# Mutating a minibinder against a DUF6888 protein

The target is a DUF6888 domain-containing protein from Cyanobacteriota: MEETAINPTNEQAQACLRVCQMLSNGLRDIHLFRYNPQKGYAYILAGDDLEVIVTSSGEWRFIDESEI

The starting binder has 79 residues: GPIPGESPAEQRAREAVRAVELRGVLREWLRLKAAGSPEAREGLRRVYRGANEIQREFPMSDRMTLFLFSVMAFVKANQ

Co-folded model of the target and the binder:
């Protein structure tokens, strides 16, 4: 809790931009970007309801149904 | 993770195999869903797992990334 990640890591920022770049290349709008400092994850909601999270290491993944 | 020492031809072959595998998992989920099977939820989880296993393999081409987005957009529309 006092270990919150107030700022994204550089790896995370680069990965977020790359994911958004690829979503845009696929003609999908970025509807929402949220950074969660408690979890250290970035959340990206794009067209066609695609949901992606980007971890502090710069890895990204689709959110599966069990995470909802 | 990273796949050290992989040539571009080897990367293309790996990605082709992964695409075939993911399409197979997707078809199985759709079959289970159309049948009203109680296993459809696990089938869906396998699609997500398969897609996320692929995107963790480096390097990954732009074409493969766009393929994954298309598959998962289709999944979202049908789940």
């Amino acid at each position: 809790m006092e270990e919150t990640a107030i700022n994204p890591t550089n790896e995370q920022a680069q990965a977020c931009l790359r994911v958004c770049q690829m979503l845009s290349n696929g003609l999908r709008d970025i509807h929402l970007f949220r950074y969660n400092p408690q979890k250290g994850y970035a959340y990206i909601l794009a067209g066609d309801d695609l949901e992606v999270i980007v971890t502090s290491s710069g890895e990204w993944r689709f959110i599966d149904e069990s995470e909802i | 993770g990273p796949i050290p020492g992989e040539s571009p031809a080897e990367q293309r072959a790996r990605e082709a195999v992964r695409a075939v595998e993911l399409r197979g998992v997707l078809r199985e989920w759709l079959r289970l869903k159309a049948a009203g099977s109680p296993e459809a939820r696990e089938g869906l989880r396998r699609v997500y797992r398969g897609a996320n296993e692929i995107q963790r393999e480096f390097p990954m081409s732009d074409r493969m990334t766009l393929f994954l987005f298309s598959v998962m957009a289709f999944v979202k529309a049908n789940q």

All structures and effects on binding described here come from computation, not experiment.

The target site combines helix residues Met22 and Leu23 with strand residues Leu50, Trp60 and Phe62. Charged residues, including Arg18, Arg28 and Glu51, border this hydrophobic patch. The binder meets it with helices 2 and 3. Each candidate mutates the running best binder, and only improvements are carried forward.

## Thr65→Ser

Thr65, in binder helix 3, rests against target Met22. Thr65→Ser seems to diminish predicted affinity. Serine still reaches Met22, while binder Ala73 loses contact with target Leu50. Threonine's extra methyl group probably makes for a snugger fit.

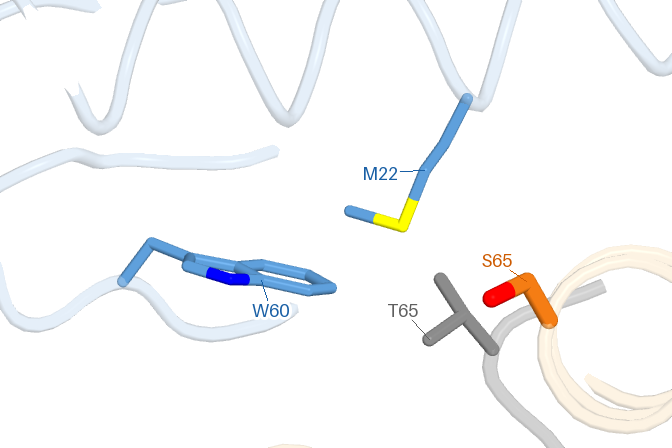
Thr65→Ser beside target Met22 and Trp60, with the old side chain gray, the new one orange and target residues blue. These views use one predicted model apiece and draw its polar contacts as dashes; the text follows the consensus of the predictions, so the two can differ.

## Ala51→Arg

Ala51, in helix 2, lies against target Phe62. Introduced into the binder, Ala51→Arg severely compromises computed affinity. No reliable complex emerges, perhaps because a long, charged side chain cannot fit where a methyl group sat.

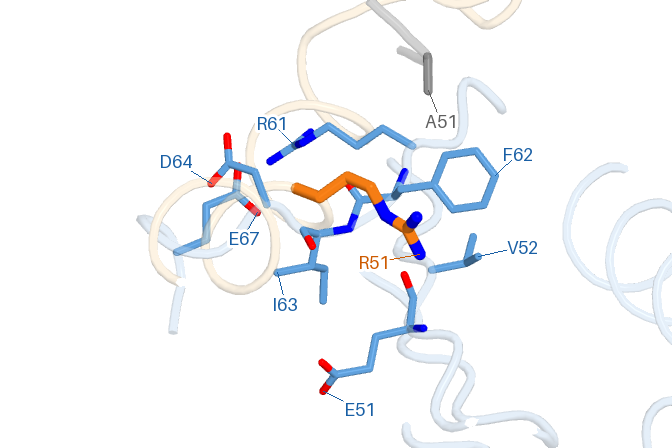
Ala51→Arg, overlaid on the earlier pose, near target residues including Arg61, Phe62 and Ile63.

## Ser70→Asp

Ser70, in helix 3, only grazes target Arg28. For the Ser70→Asp variant, predicted affinity rises sharply, making it the running best. Aspartate forms a salt bridge with Arg28, and this charge pairing likely explains the gain, which comes even though binder Ala73 loses target Leu50.

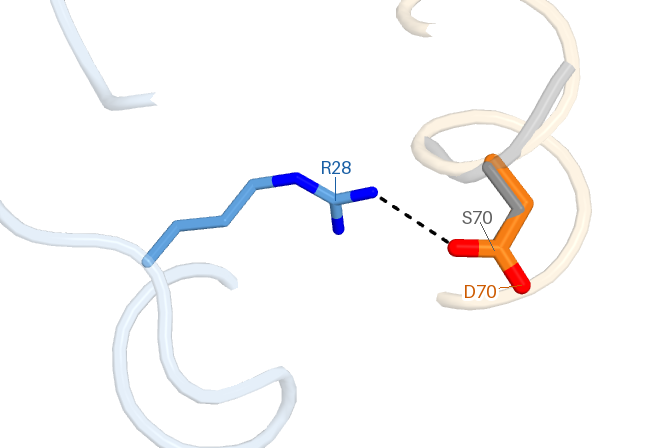
Ser70→Asp beside target Arg28.

## Val71→Phe

Val71, in helix 3, has no lasting contact with the target. Against the running best, Val71→Phe is predicted to leave binding about unchanged. Phenylalanine finds no partner either, so its added hydrophobic surface apparently goes unused.

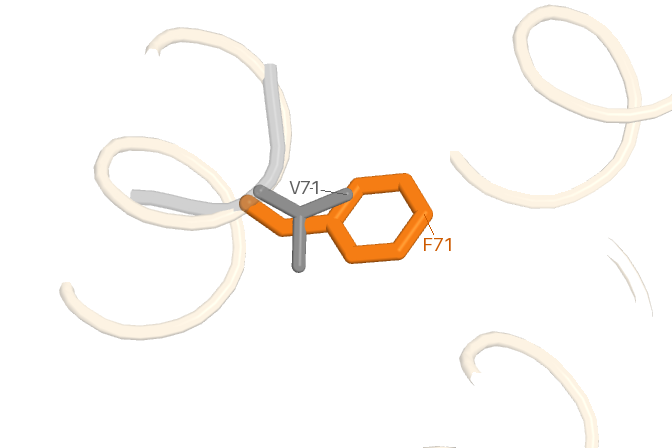
Val71→Phe, with no target residue close enough to draw.

## Asp62→Trp

Asp62, in helix 3, forms a salt bridge with target Arg18 and touches Met22. The model suggests that Asp62→Trp leaves affinity roughly where it was. Tryptophan gives up the bridge and lies against target Gln21, Met22 and Asn25, while neighboring contacts shift. New packing plausibly offsets the lost charge pair.

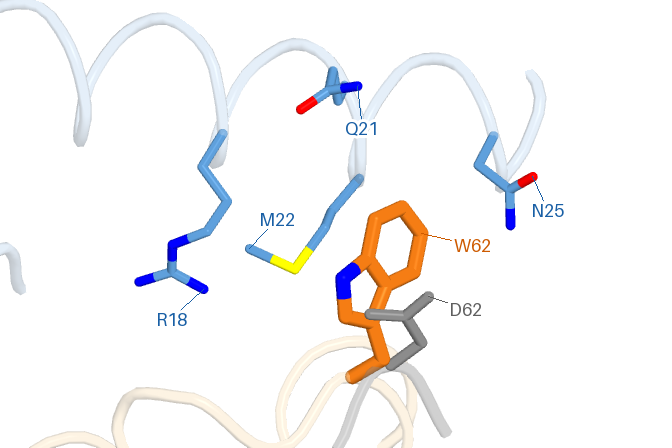
Asp62→Trp among target Arg18, Gln21, Met22 and Asn25.

## Gln55→Leu, Asp62→Pro, Phe69→Ile and Asp70→Leu

Binder Gln55 hydrogen-bonds to the backbone of target Trp60, and the two aspartates pair with target Arg18 and Arg28. Binder Phe69 contacts target Met22, Leu23, Leu50, Trp60 and Phe62. Together, these mutations seem to diminish modelled affinity greatly, and the binding geometry becomes uncertain. Lost salt bridges, a missing ring and proline in a helix could each contribute.

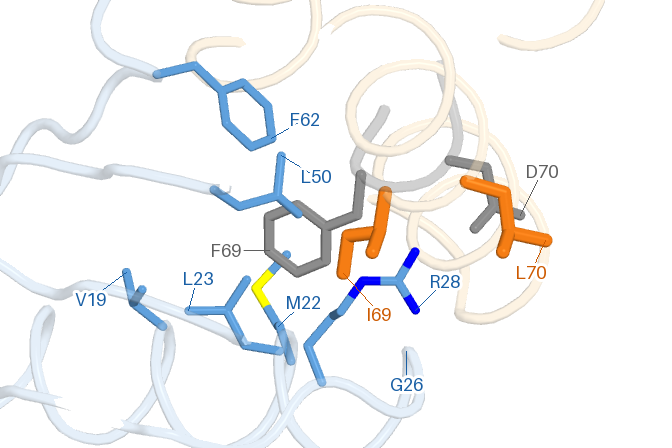
Phe69→Ile and Asp70→Leu near target residues including Met22, Leu23, Arg28 and Phe62.

## Met60→Asn

Met60, in the loop before helix 3, touches target Trp60 and makes a backbone hydrogen bond to target Arg18. Met60→Asn gives improved computed affinity and joins the running best.

Asparagine only brushes Arg18, but the backbone of binder Pro59 now bonds to that arginine. Binder Thr65 gains contact with target Trp60, while binder Gln55 loses its hydrogen bond there. A shorter, polar residue may let the loop settle more favorably.

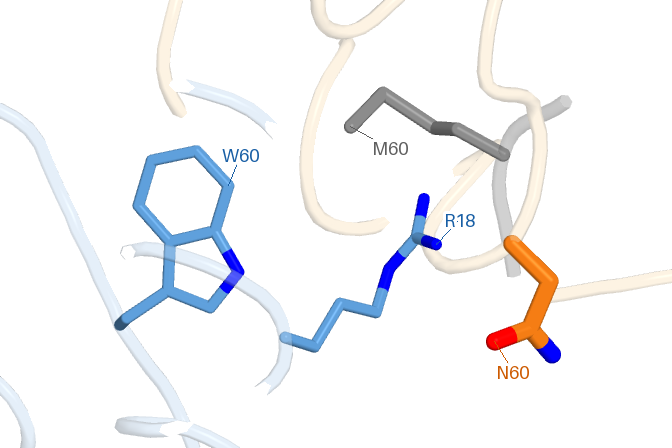
Met60→Asn beside target Arg18 and Trp60.

## Gln55→Met, Phe69→Leu, Asp70→Phe and Met72→Arg

In the binder, Gln55 touches target Trp60, Phe69 covers the hydrophobic patch, Asp70 pairs with target Arg28, and Met72 meets target Phe62. For this variant, predicted affinity falls steeply, with no dependable bound arrangement. Losing a salt bridge while placing charge against a nonpolar surface is probably costly, though no single mutation can be blamed.

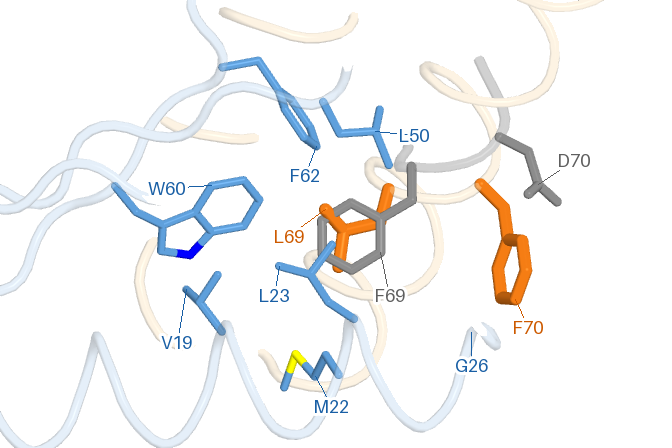
Phe69→Leu and Asp70→Phe near target residues including Met22, Leu23, Trp60 and Phe62.

## Asn52→Gly, Gln55→Phe, Thr65→Tyr and Leu68→Trp

Binder Asn52 and Leu68 contact target Phe62, while binder Gln55 and Thr65 contact target Trp60. Thr65 also hydrogen-bonds to target Arg18. Against the running best, this candidate is predicted to be a far poorer binder. Its placement is unresolved; the bulky rings may crowd the interface, and glycine may loosen helix 2.

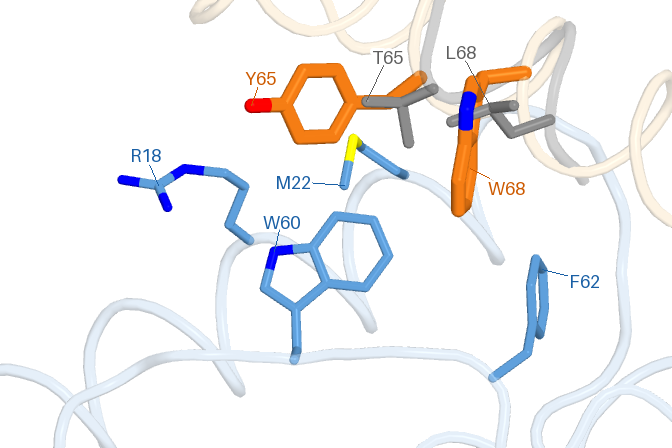
Thr65→Tyr and Leu68→Trp near target Arg18, Met22, Trp60 and Phe62.

## Phe69→Asn

Phe69, in helix 3, spans the target's hydrophobic helix and strand residues. The model suggests that Phe69→Asn leaves affinity much lower than before, and it yields no trustworthy complex. A small polar amide presumably cannot replace the ring, and burying it would sacrifice hydrogen bonds to water.

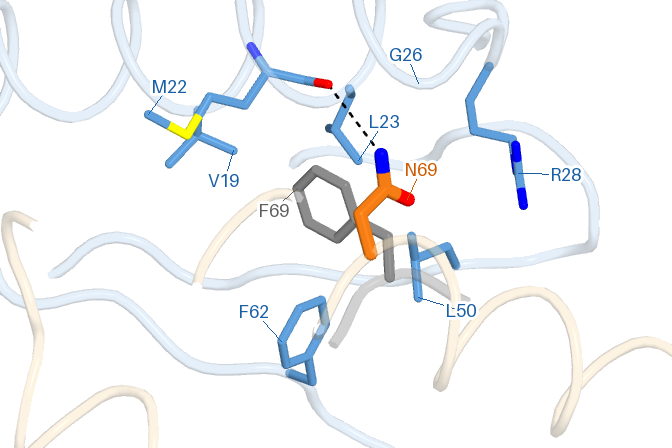
Phe69→Asn near target residues including Met22, Leu23, Leu50 and Phe62.

## Asn52→Phe

Asn52, in helix 2, touches target Arg61 and Phe62 and hydrogen-bonds to the latter's backbone. Asn52→Phe seems to diminish predicted affinity. The ring keeps only the Arg61 contact. Its inability to bond to the strand likely outweighs a new backbone hydrogen bond between binder Ser61 and target Arg18.

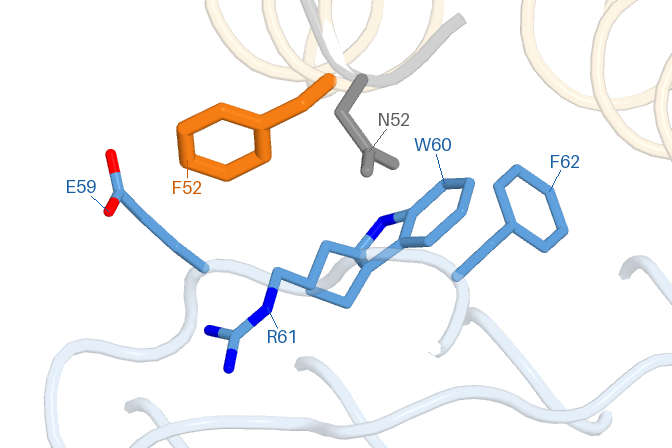
Asn52→Phe beside target Glu59, Trp60, Arg61 and Phe62.

## Asn60→Asp

Binder Asn60 lies just within reach of target Arg18. With Asn60→Asp introduced, computed affinity is essentially conserved, and asparagine stays. Aspartate also scarcely meets Arg18: opposite charges can be neighbors without forming a salt bridge.

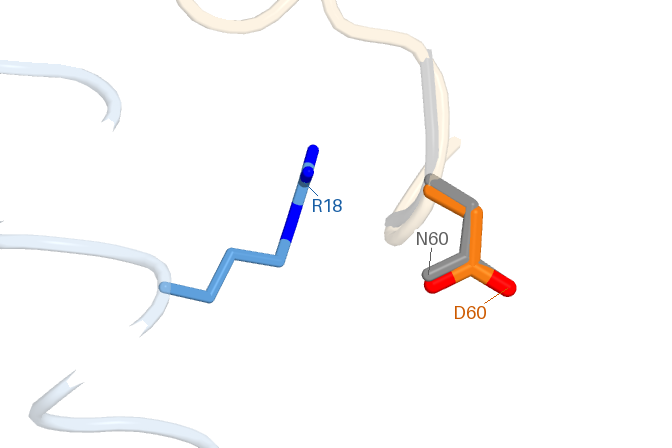
Asn60→Asp beside target Arg18.

## Gly1→His, Ala13→Arg, Arg49→Asp and Val71→Phe

These residues sit at the binder's N-terminus and in helices 1, 2 and 3, respectively, and none consistently touches the target. For this variant, predicted affinity rises, and all four mutations enter the running best.

The new side chains make no stable target contacts either. Elsewhere, binder Lys76 gains a hydrogen bond to the backbone of target Ile63, and binder Gln79 gains one to target Asp64. The effect may be indirect, but the contacts do not reveal which mutation causes it.

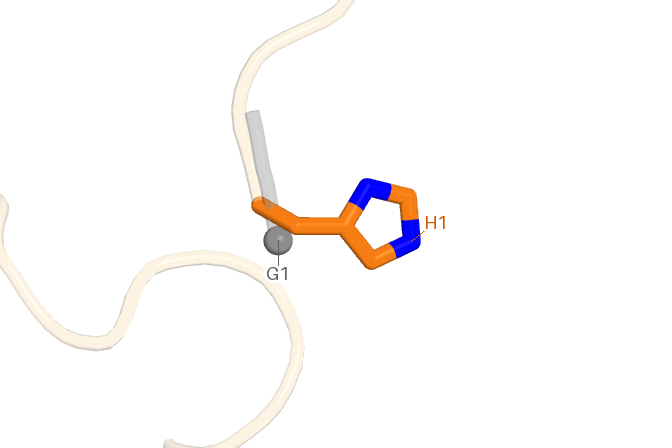
Gly1→His, with no target residue near enough to show.

## Leu68→Ile

Leu68, in helix 3, leans on target Phe62. Against the running best, Leu68→Ile is predicted to give a poorer binder. Isoleucine still touches Phe62, and binder Ala51 regains contact with it, but the recent hydrogen bonds from binder Lys76 and Gln79 disappear. Branching nearer the backbone may shift how the helix sits.

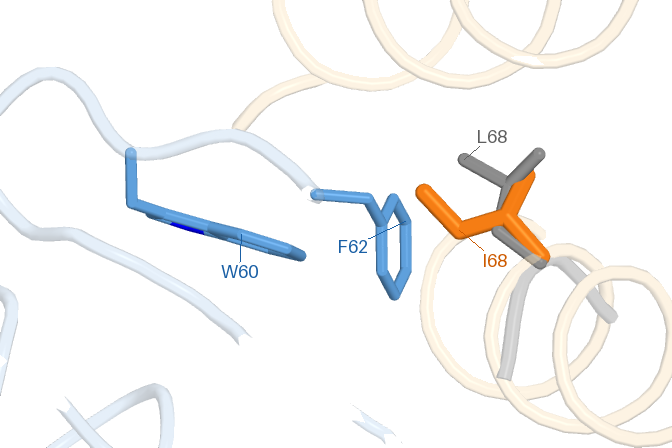
Leu68→Ile beside target Trp60 and Phe62.

## Ser61→Asp

Binder loop residue Ser61 makes only glancing contact with target Arg18. The model suggests that Ser61→Asp leaves affinity about where it was. Aspartate remains on the fringe, apparently too loosely placed to pair with Arg18, and binder Thr65 loses its hydrogen bond to that arginine.

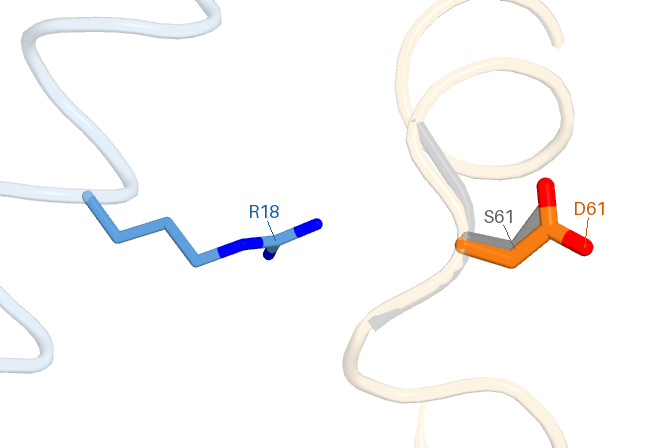
Ser61→Asp beside target Arg18.

## Ala51→Ile, Gln55→Phe, Thr65→Asp and Leu68→Tyr

In the binder, Ala51 skims target Phe62, Leu68 rests on it, Gln55 meets target Trp60, and Thr65 contacts target Arg18, Met22 and Trp60. The combination seems to diminish computed affinity drastically, leaving no credible docking. Crowding around the target's rings and charge beside Met22 are possible causes that this candidate cannot separate.

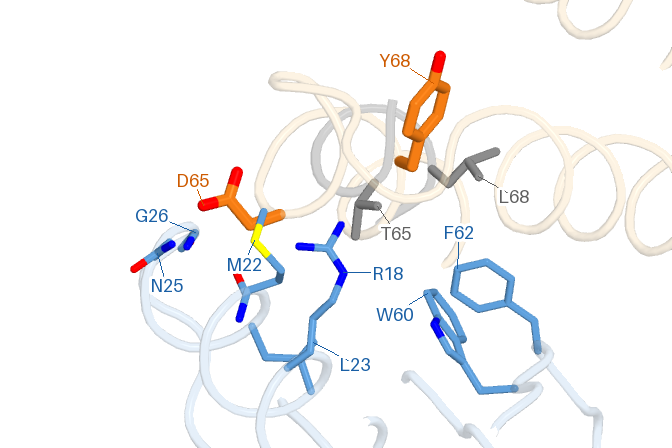
Thr65→Asp and Leu68→Tyr, overlaid on the earlier pose, near target residues including Arg18, Met22, Trp60 and Phe62.

## The final design

The overall best carries Gly1→His, Ala13→Arg, Arg49→Asp, Met60→Asn, Ser70→Asp and Val71→Phe. It is predicted to bind far better than the starting design, through a confidently modelled interface.

Its sequence is: HPIPGESPAEQRRREAVRAVELRGVLREWLRLKAAGSPEAREGLRRVYDGANEIQREFPNSDRMTLFLFDFMAFVKANQ

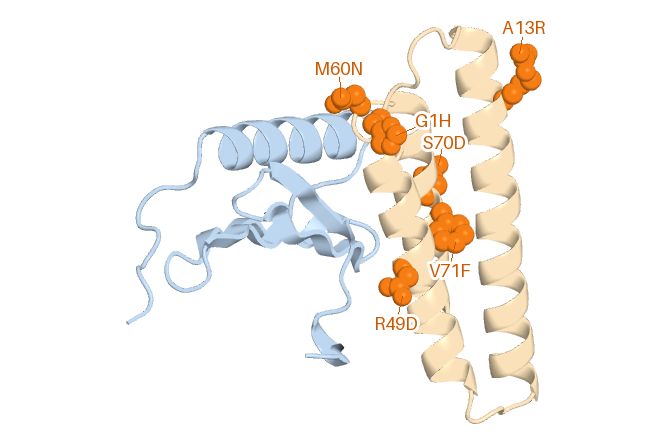
The final complex, with the target pale blue, the binder pale orange and side chains that differ from the start as orange spheres.

## What this target wants

The predictions favor a closely fitted hydrophobic center on binder helix 3. Phe69 spans the patch, Leu68 and Met72 meet target Phe62, and Thr65 and Leu66 meet target Met22. Shape matters here: leucine is preferred to isoleucine at 68, and threonine to serine at 65. From helix 2, Tyr48 and Gln55 add contacts with target Phe62 and Trp60, respectively.

Around this center, the predictions favor well-placed polar partners, most clearly binder Asp70 for target Arg28 and binder Asn52 for the backbone of target Phe62. Binder Lys76 pairs with target Glu51, although it is never varied. Binder position 60 suits asparagine or aspartate, and position 62 accepts aspartate or tryptophan.

Extra acidic residues in the loop near target Arg18 bring no predicted gain. The changes to avoid in the binder are a small polar residue at 69, a long charged one at 51 and an aromatic ring at 52, along with replacing several interface residues at once.